Mutating an antibody against an archaeal PIN-domain protein

The target is a putative nucleic acid-binding protein from Archaea that contains a PIN domain, possibly shown here only in part: MIVIDASAIAKYVLKEEHWEQVRDYLTAEPRSLDLALAEVSNAIWKHQVIYRKISSSEAKVLFKVLQKLGADVLILESFVGYLSGATEIAVKLGLDVVFIE

The starting antibody Fv, with each chain numbered sequentially: VH: QVQLQQSGPELVKPGASVKMSCKASGYTYMFDIYGWVKQRTGQGLEWIGEILPDVDEIYYNEKFKDKATLTADKSSNTAYMQLSSLTSEDSAVYFCARRWLFGPPNFDYWGQGTTVTVSS VL: DIELTQSPASLSASVGETVTITCRASGNIDDELAWYQQKQGKSPQLLVYKASNLADGVPSRFSGSGSGTQYSLKINSLQPEDFGSYYCQHSRFLFYRTFGGGTKLEIK

Computed backbone of the complex, before any changes:
Amino acid sequence: MIVIDASAIAKYVLKEEHWEQVRDYLTAEPRSLDLALAEVSNAIWKHQVIYRKISSSEAKVLFKVLQKLGADVLILESFVGYLSGATEIAVKLGLDVVFIE
Amino acid sequence: QVQLQQSGPELVKPGASVKMSCKASGYTYMFDIYGWVKQRTGQGLEWIGEILPDVDEIYYNEKFKDKATLTADKSSNTAYMQLSSLTSEDSAVYFCARRWLFGPPNFDYWGQGTTVTVSS
Amino acid sequence: DIELTQSPASLSASVGETVTITCRASGNIDDELAWYQQKQGKSPQLLVYKASNLADGVPSRFSGSGSGTQYSLKINSLQPEDFGSYYCQHSRFLFYRTFGGGTKLEIK
Repeated sequence: MIVIDASAIAKYVLKEEHWEQVRDYLTAEPRSLDLALAEVSNAIWKHQVIYRKISSSEAKVLFKVLQKLGADVLILESFVGYLSGATEIAVKLGLDVVFIE
Repeated sequence: QVQLQQSGPELVKPGASVKMSCKASGYTYMFDIYGWVKQRTGQGLEWIGEILPDVDEIYYNEKFKDKATLTADKSSNTAYMQLSSLTSEDSAVYFCARRWLFGPPNFDYWGQGTTVTVSS
Repeated sequence: DIELTQSPASLSASVGETVTITCRASGNIDDELAWYQQKQGKSPQLLVYKASNLADGVPSRFSGSGSGTQYSLKINSLQPEDFGSYYCQHSRFLFYRTFGGGTKLEIK
């Protein structure tokens, strides 16, 4: 089982340094949170609007590619469901819920 | 390895249309892009356009936007190009070529070419 | 839009010689330049991408160089199989591609 976060997906979609390693992981039924799609979408937007490294037409294609990855390649787990489980454990154990970046 | 097999030569009359195919076989990836290139006898290469079938994106060189129509059938790994309103200027060899969206932005596999002859 | 000017348009050389073909871009293309070889009667084949990276299976006697608007393909120690035409190409990530006019290399 391989777990892939938003930064790894962003490397693949944005063709960043070492994106080839991410490609190999994508063939192994990778798992991620559905929130990661939102984070990668923001990275694509920044590359278009803030960094101006890609055109709006290129960004549109990358958003479609990201949607296709989420539908057909990634095994997405619910972020909300994960939070609910983590909160339940933390309440039972008297722990605070902590988000990890 | 990817192999691209193009359809056979076409002899057609002015004003007609022709549709040619490019079938990919061997190891193919999601997000392969199929491009089309024109070469008239003794002349250079012209990019016509490309199609990214997995997300239904099609891109044309403006020069060919009213001449060529690109389609693809994802289930058979086949790209198509239709040329319309043929004239003698359309007599050429037409190559299909492949690249991967996240690889180099250059065509690394090429078909053998389809010769189109427009005779008056 | 970017225009590519190749030179020379044609050139003759003997087996064993070293030749250089040039490609000038009308504006800075940030090493987004490729070289293709086309032998007579055959499809083009990618030789070099991103200005200087050899494609898989390309002999080390081929090398690409340059930056900005000026790029070159060098062929050391020409072999009989190097006869044919050579094209530079500029491309962006998506959509935009243009070829140079080509250089015909004839082996004496």

All structures are computer models, and every effect on binding is a prediction drawn from them, not a measurement.

Heavy Phe31, in CDR-H1, lies against Val65, Lys68 and Leu69 on a target helix. What happens when heavy F31Y adds a hydroxyl to its ring?

Result: The variant is predicted to bind worse than the starting design, which remains the reference. It has no reliable modelled pose, so its contacts are unknown. A hydroxyl may be costly to bury in this largely nonpolar patch.

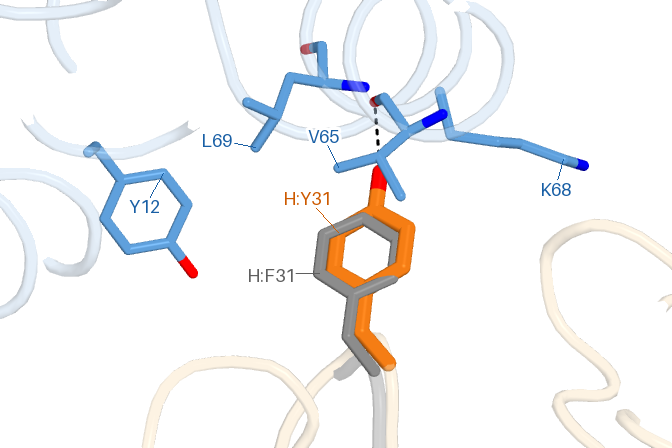
Heavy F31Y near target Tyr12, Val65, Lys68 and Leu69, with the old side chain in gray, the new one in orange and target residues in blue. The close-ups each come from a single predicted structure, whose polar contacts are dashed; the description keeps to bonds found in a majority of the models.

Light Phe95, in CDR-L3, rests on target Ser57, Glu58 and Val61. How does the smaller, more polar ring of light F95H fare?

Result: Predicted binding is essentially unchanged, and the reference stays. His95 only grazes Ser57, and heavy Leu101 loses touch with target Val65. The phenyl ring's contacts apparently contribute little.

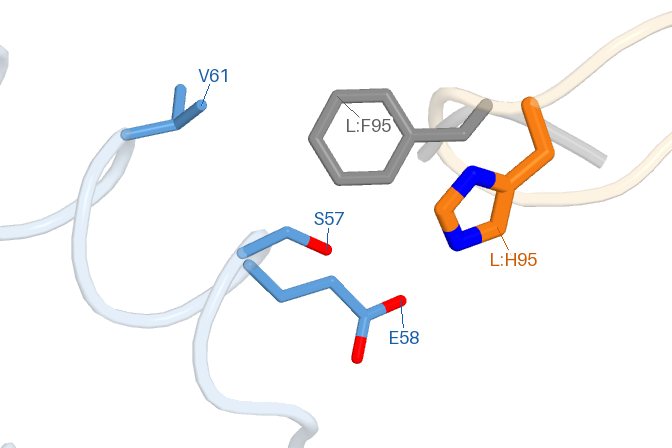
Light F95H beside target Ser57, Glu58 and Val61.

Heavy Gly103, in CDR-H3, makes a backbone hydrogen bond to Lys15 in a target loop. What does heavy G103K do by placing a long, charged side chain here?

Result: The predicted effect is neutral, so the mutation is not kept. Lys103 leans on target Trp19, while the bond to Lys15 disappears, as does the contact of heavy Trp100 with target Tyr12. Gain and loss may cancel.

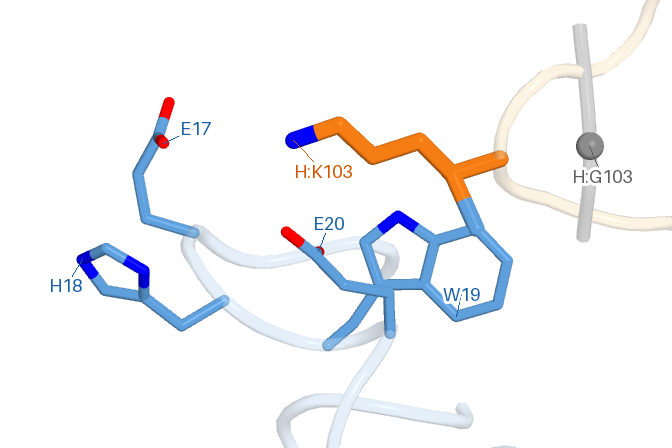
Heavy G103K with target Glu17, His18, Trp19 and Glu20.

In CDR-H2, heavy Leu52 brushes target Val61, and heavy Val55 sits against target Lys64 and Val65. What comes of the conservative pair heavy L52I/V55I?

Result: The variant is predicted to bind about as well as the reference and is set aside. Both isoleucines keep their predecessors' contacts, as expected for similar aliphatic groups. Heavy Glu57 gains a salt bridge to target Lys60, but heavy Leu101 leaves target Val65 and light Leu94 loses its backbone hydrogen bond to target Glu58.

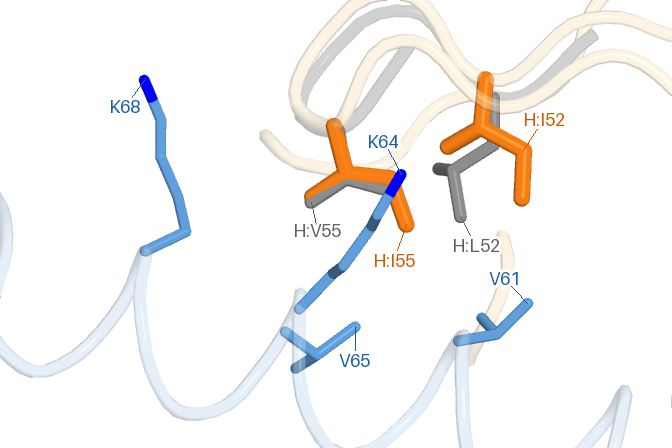
Heavy L52I/V55I with target Val61, Lys64, Val65 and Lys68.

Heavy Glu57, in CDR-H2, touches target Val61 and forms a salt bridge with Lys64, while heavy Pro104, in CDR-H3, skims target Lys15. How does heavy E57K/P104R affect the complex?

Result: The predicted effect is negative, and the reference stands. Modelling yields no dependable pose. Both mutations put positive charge near target lysines and one removes a salt bridge, so repulsion is plausible, though their shares cannot be separated.

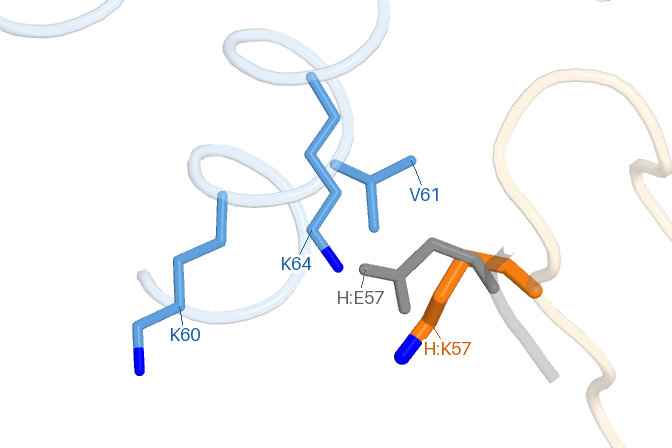
Heavy E57K facing target Lys60, Val61 and Lys64.

Heavy Phe102, in CDR-H3, nestles among target Tyr12, Val13, Trp19 and Val65. What follows from adding a hydroxyl with heavy F102Y?

Result: This variant is predicted to bind better and becomes the reference. Tyr102 keeps the ring's contacts and adds a hydrogen bond to the backbone of Val13. Elsewhere, heavy Glu57 gains a salt bridge to target Lys60, while heavy Trp100 and Leu101 lose target Tyr12 and Val65, respectively. The likely lesson is that a hydroxyl at a nonpolar site pays when it finds a partner.

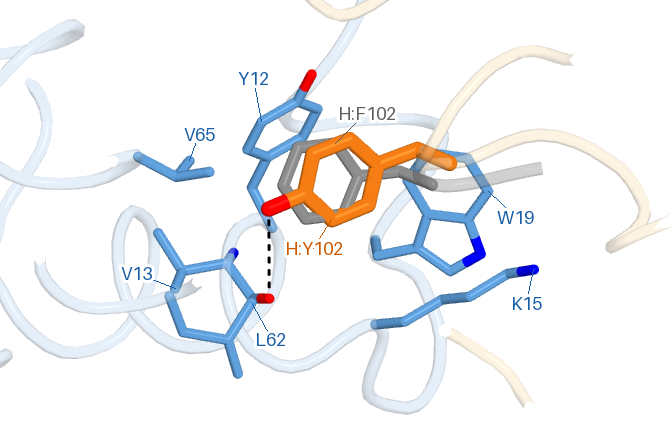
Heavy F102Y among target Tyr12, Val13, Lys15, Trp19, Leu62 and Val65.

Heavy Asp54, in CDR-H2, lightly touches target Lys68, and light Phe95 lies along target Ser57, Glu58 and Val61. What is the effect of two prolines, heavy D54P/light F95P?

Result: The variant is predicted to bind far worse and is dropped. No trustworthy pose emerges. Since histidine was tolerated at light 95, losing the phenyl ring seems an insufficient explanation. Proline restricts the backbone and may distort either loop, and the loss of negative charge near Lys68 could also matter.

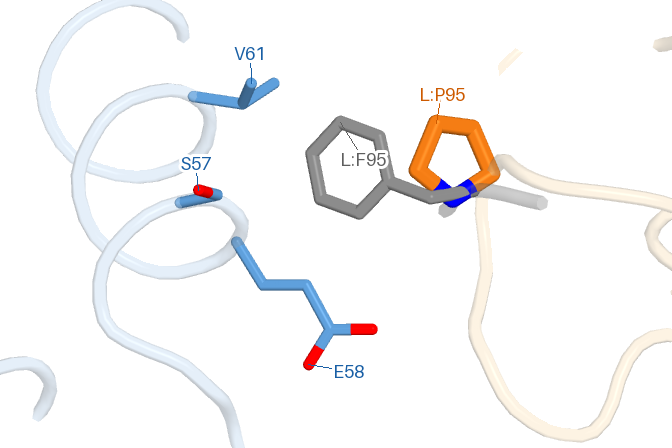
Light F95P near target Ser57, Glu58 and Val61, with the variant laid onto the earlier design's pose.

Heavy Tyr59, in CDR-H2, contacts target Val61. What happens when heavy Y59A removes its ring?

Result: There is no appreciable predicted effect, and the reference keeps Tyr59. Ala59 has no lasting contact with the target, and the backbone hydrogen bond to target Lys15 passes from heavy Gly103 to heavy Leu101. The ring seems to be peripheral.

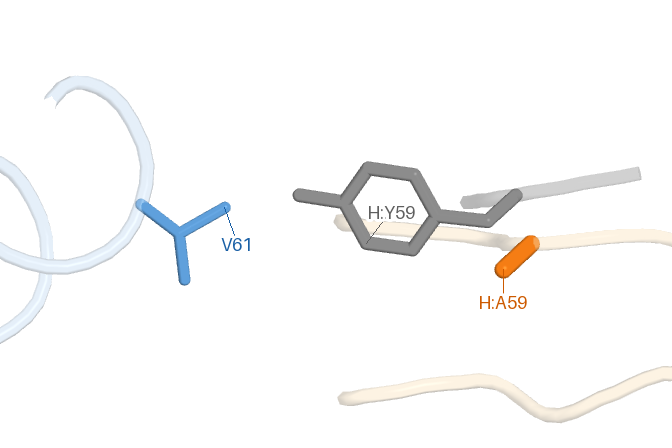
Heavy Y59A next to target Val61.

In CDR-L3 of the current reference, light Phe93 leans on target Lys15, while light Tyr96 makes no consistent target contact. How does light F93W/Y96D compare?

Result: The predicted effect is positive, and both mutations join the reference. Trp93 settles against target Leu62, a nonpolar partner that may suit the broader indole ring. Asp96 still makes no regular contact, but it could act through charge or loop shape, so neither mutation can be credited alone.

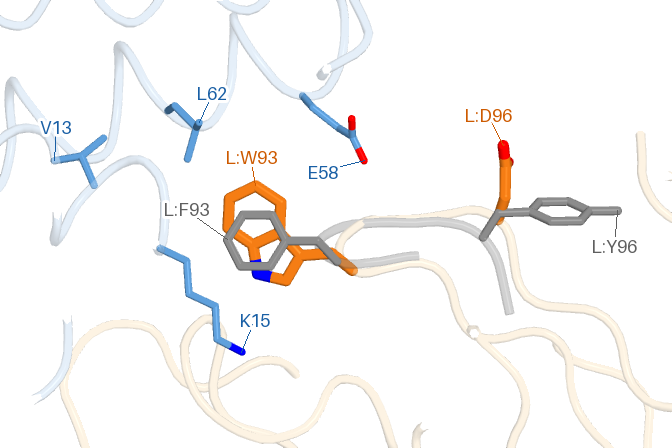
Light F93W/Y96D with target Val13, Lys15, Glu58 and Leu62.

Heavy Phe31 still covers target Val65, Lys68 and Leu69, and heavy Gly103 bonds through its backbone to target Lys15. What does heavy F31V/G103K do?

Result: Predicted binding is far worse, so the reference holds. The antibody shifts on the target, and Val31 reaches only Val65. Lys103 gains hydrogen bonds to the backbone of target Leu14 and Lys15 and a salt bridge to Glu16, but heavy Met30 loses target Val73 and heavy Glu57 loses target Lys60 and Val61. G103K alone was neutral in an earlier background, which casts suspicion on the missing ring at 31. New polar contacts do not guarantee a better interface.

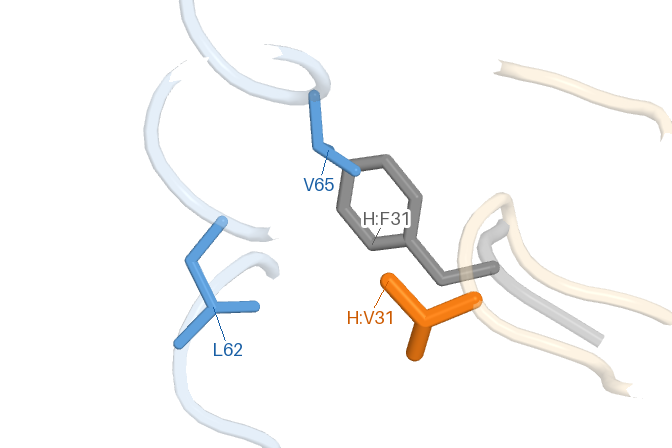
Heavy F31V near target Leu62 and Val65, with the old binder laid onto the new pose.

Heavy Tyr102 now touches target Tyr12, Val13, Lys15, Trp19 and Val65, with hydrogen bonds involving Val13 and Lys15. How does the flexible side chain of heavy Y102M fare?

Result: The variant is predicted to bind worse, and tyrosine stays. Met102 still reaches Tyr12, Trp19 and Val65 but loses Val13 and Lys15, including the hydrogen bonds, although light Trp93 picks up Lys15. Methionine probably supplies nonpolar bulk without the ring's shape or the hydroxyl's anchoring.

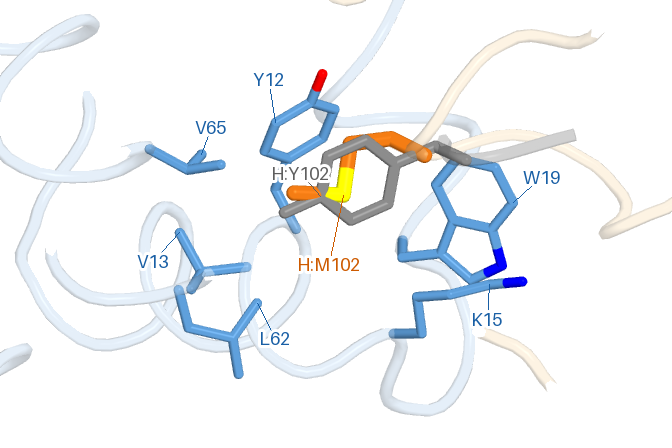
Heavy Y102M among target Tyr12, Val13, Lys15, Trp19, Leu62 and Val65.

Heavy Val55 adjoins target Lys64 and Val65, whereas heavy Asp108, in CDR-H3, has no persistent target contact. What comes of heavy V55I/D108Y?

Result: This pair has a positive predicted effect and is carried forward as the reference. Ile55 touches only Lys64, and Tyr108 stays clear of the target. Heavy Tyr102 gains a backbone hydrogen bond to target Arg23, while heavy Trp100 leaves target Trp19 and Arg23, and heavy Glu57 leaves Val61. These contacts do not clearly explain the gain. V55I was neutral alongside L52I, so D108Y may help by reshaping CDR-H3, but it is never tested alone.

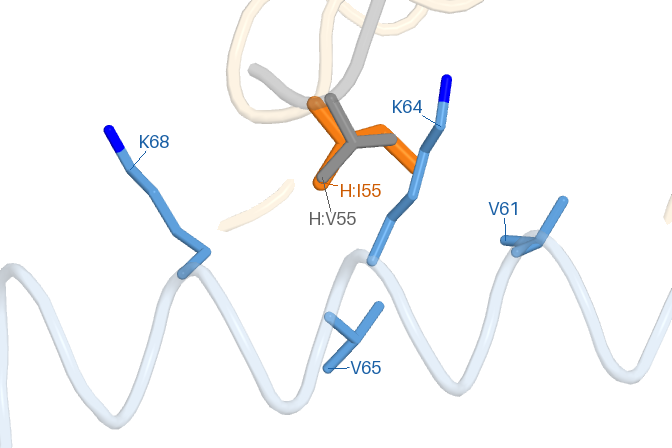
Heavy V55I beside target Val61, Lys64, Val65 and Lys68.

Heavy Tyr59 now only brushes target Val61, and heavy Gly103 just reaches target Lys15 and Trp19. What is the effect of heavy Y59V/G103Y?

Result: The predicted effect is strongly negative, and neither mutation is kept. Val59 is out of contact, while Tyr103 presses against Lys15 and Trp19. Heavy Tyr102 loses its bond to target Arg23, and heavy Asp54 and Glu57 lose packing with target Lys68 and Lys64. Given that Y59A was tolerated, the likelier cause is that a rigid ring at 103 disturbs CDR-H3 in a way flexible lysine does not.

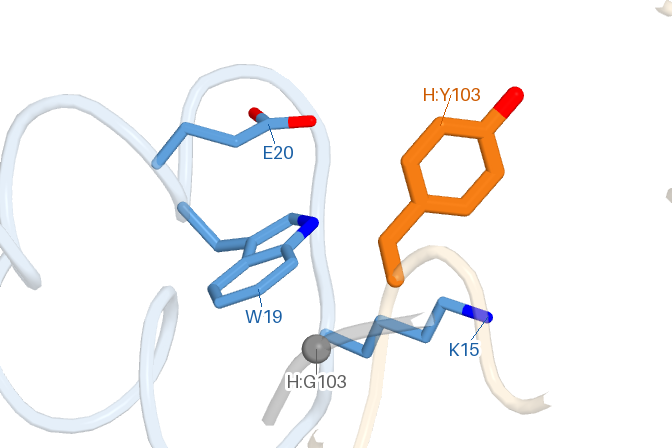
Heavy G103Y with target Lys15, Trp19 and Glu20.

Heavy Phe31 spans target Val65, Lys68 and Leu69, and heavy Leu101, in CDR-H3, makes a backbone hydrogen bond to target Lys15. How does heavy F31L/L101I compare?

Result: This variant is predicted to bind much worse, leaving the reference in place. Leu31 retains only Val65. Ile101 loses the bond to Lys15 and merely grazes target Val61 and Val65, and heavy Tyr102 loses its bond to target Arg23. Either mutation may contribute, though leucine, like valine, appears unable to cover the patch that phenylalanine does.

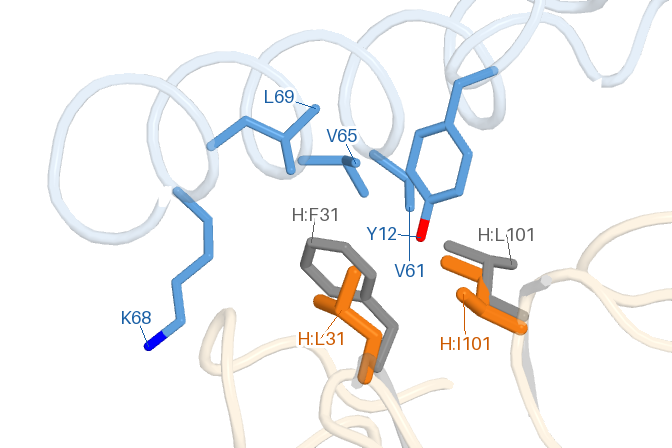
Heavy F31L/L101I with target Tyr12, Val61, Val65, Lys68 and Leu69.

Heavy Gly103 sits at the edge of target Lys15 and Trp19, and light Trp93 rests against target Glu58 and Leu62. What does heavy G103Y/light W93L do?

Result: A large negative effect is predicted, and the reference is retained. Tyr103 makes only glancing contact, and Leu93 loses Leu62 and scarcely reaches Glu58. Heavy Tyr102 gives up both target Val65 and its bond to Arg23. A ring at heavy 103 may again unsettle CDR-H3, and leucine may be too small at light 93, but the two effects are confounded.

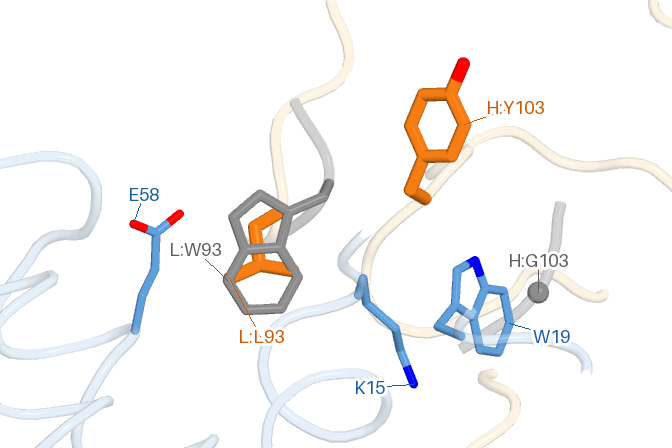
Heavy G103Y/light W93L near target Lys15, Trp19 and Glu58, with the old binder laid onto the new pose.

Heavy Asp54 lies against target Lys68, and heavy Tyr102 fills its site around target Tyr12 and Trp19, with hydrogen bonds to Val13 and Arg23. What follows from heavy D54W/Y102V?

Result: The pair is predicted to bind far worse and is discarded. Trp54 still touches Lys68, but the antibody moves, and Val102 trades all of tyrosine's contacts for target Leu62. Losing an anchor at 102 could explain the shift, though the bulk and lost charge at 54 may add to it.

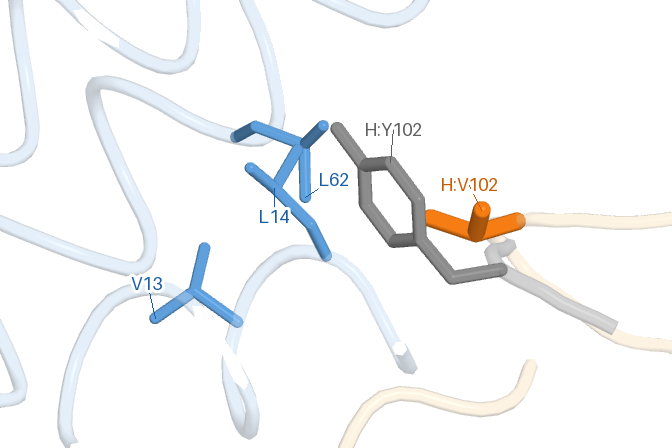
Heavy Y102V near target Val13, Leu14 and Leu62, with the old binder laid onto the new pose.

With heavy Asp54 left in place, what does heavy Y102V do by itself to the site formed by target Tyr12, Val13, Lys15, Trp19 and Val65?

Result: The predicted effect is again strongly negative, and the reference keeps Tyr102. Val102 touches Tyr12, Lys15 and Trp19 but loses Val13, Val65 and the hydrogen bonds. This mutation is enough for a large predicted loss, probably because valine is too short to fill the site.

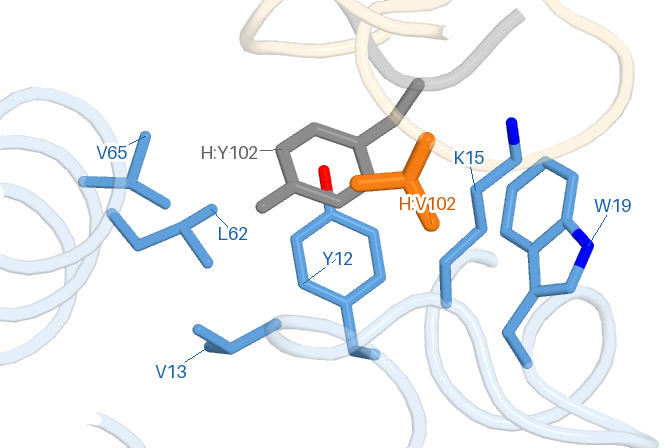
Heavy Y102V among target Tyr12, Val13, Lys15, Trp19, Leu62 and Val65.

The best design overall carries heavy V55I/F102Y/D108Y and light F93W/Y96D. It has a confidently modelled interface and is predicted to bind far better than the starting antibody: VH: QVQLQQSGPELVKPGASVKMSCKASGYTYMFDIYGWVKQRTGQGLEWIGEILPDIDEIYYNEKFKDKATLTADKSSNTAYMQLSSLTSEDSAVYFCARRWLYGPPNFYYWGQGTTVTVSS VL: DIELTQSPASLSASVGETVTITCRASGNIDDELAWYQQKQGKSPQLLVYKASNLADGVPSRFSGSGSGTQYSLKINSLQPEDFGSYYCQHSRWLFDRTFGGGTKLEIK

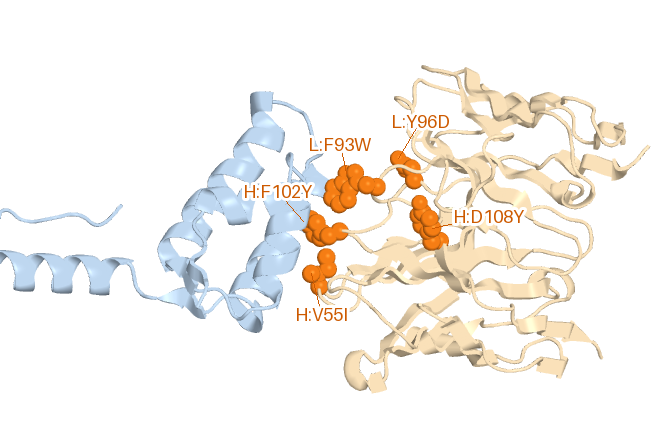
The final complex, with the target in pale blue, the binder in pale orange and the side chains that differ from the start as orange spheres.

For this target, the predictions favor aromatic side chains matched to their sites. The clearest case is heavy 102, where tyrosine fits among target Tyr12, Val13, Lys15, Trp19 and Val65 and bonds to the Val13 backbone. Phenylalanine and methionine do less well, and valine far less. At heavy 31, the patch of target Val65, Lys68 and Leu69 appears to want phenylalanine: tyrosine is unfavorable, and smaller aliphatic residues appear only in poorly performing pairs. Tryptophan at light 93, against target Glu58 and Leu62, is favored together with light Asp96, as is heavy Ile55 together with heavy Tyr108.

The models also support complementary charge, with heavy Glu57 facing target Lys60 and Lys64, heavy Asp54 beside target Lys68, and light Arg92 paired with target Glu58. Heavy 59 and light 95 seem more forgiving, accepting alanine and histidine, respectively. On the evidence of paired mutations, the predictions argue against tyrosine at heavy 103, prolines at heavy 54 and light 95, and positive charges at heavy 57 and 104. Above all, they favor keeping the rings at heavy 31 and 102.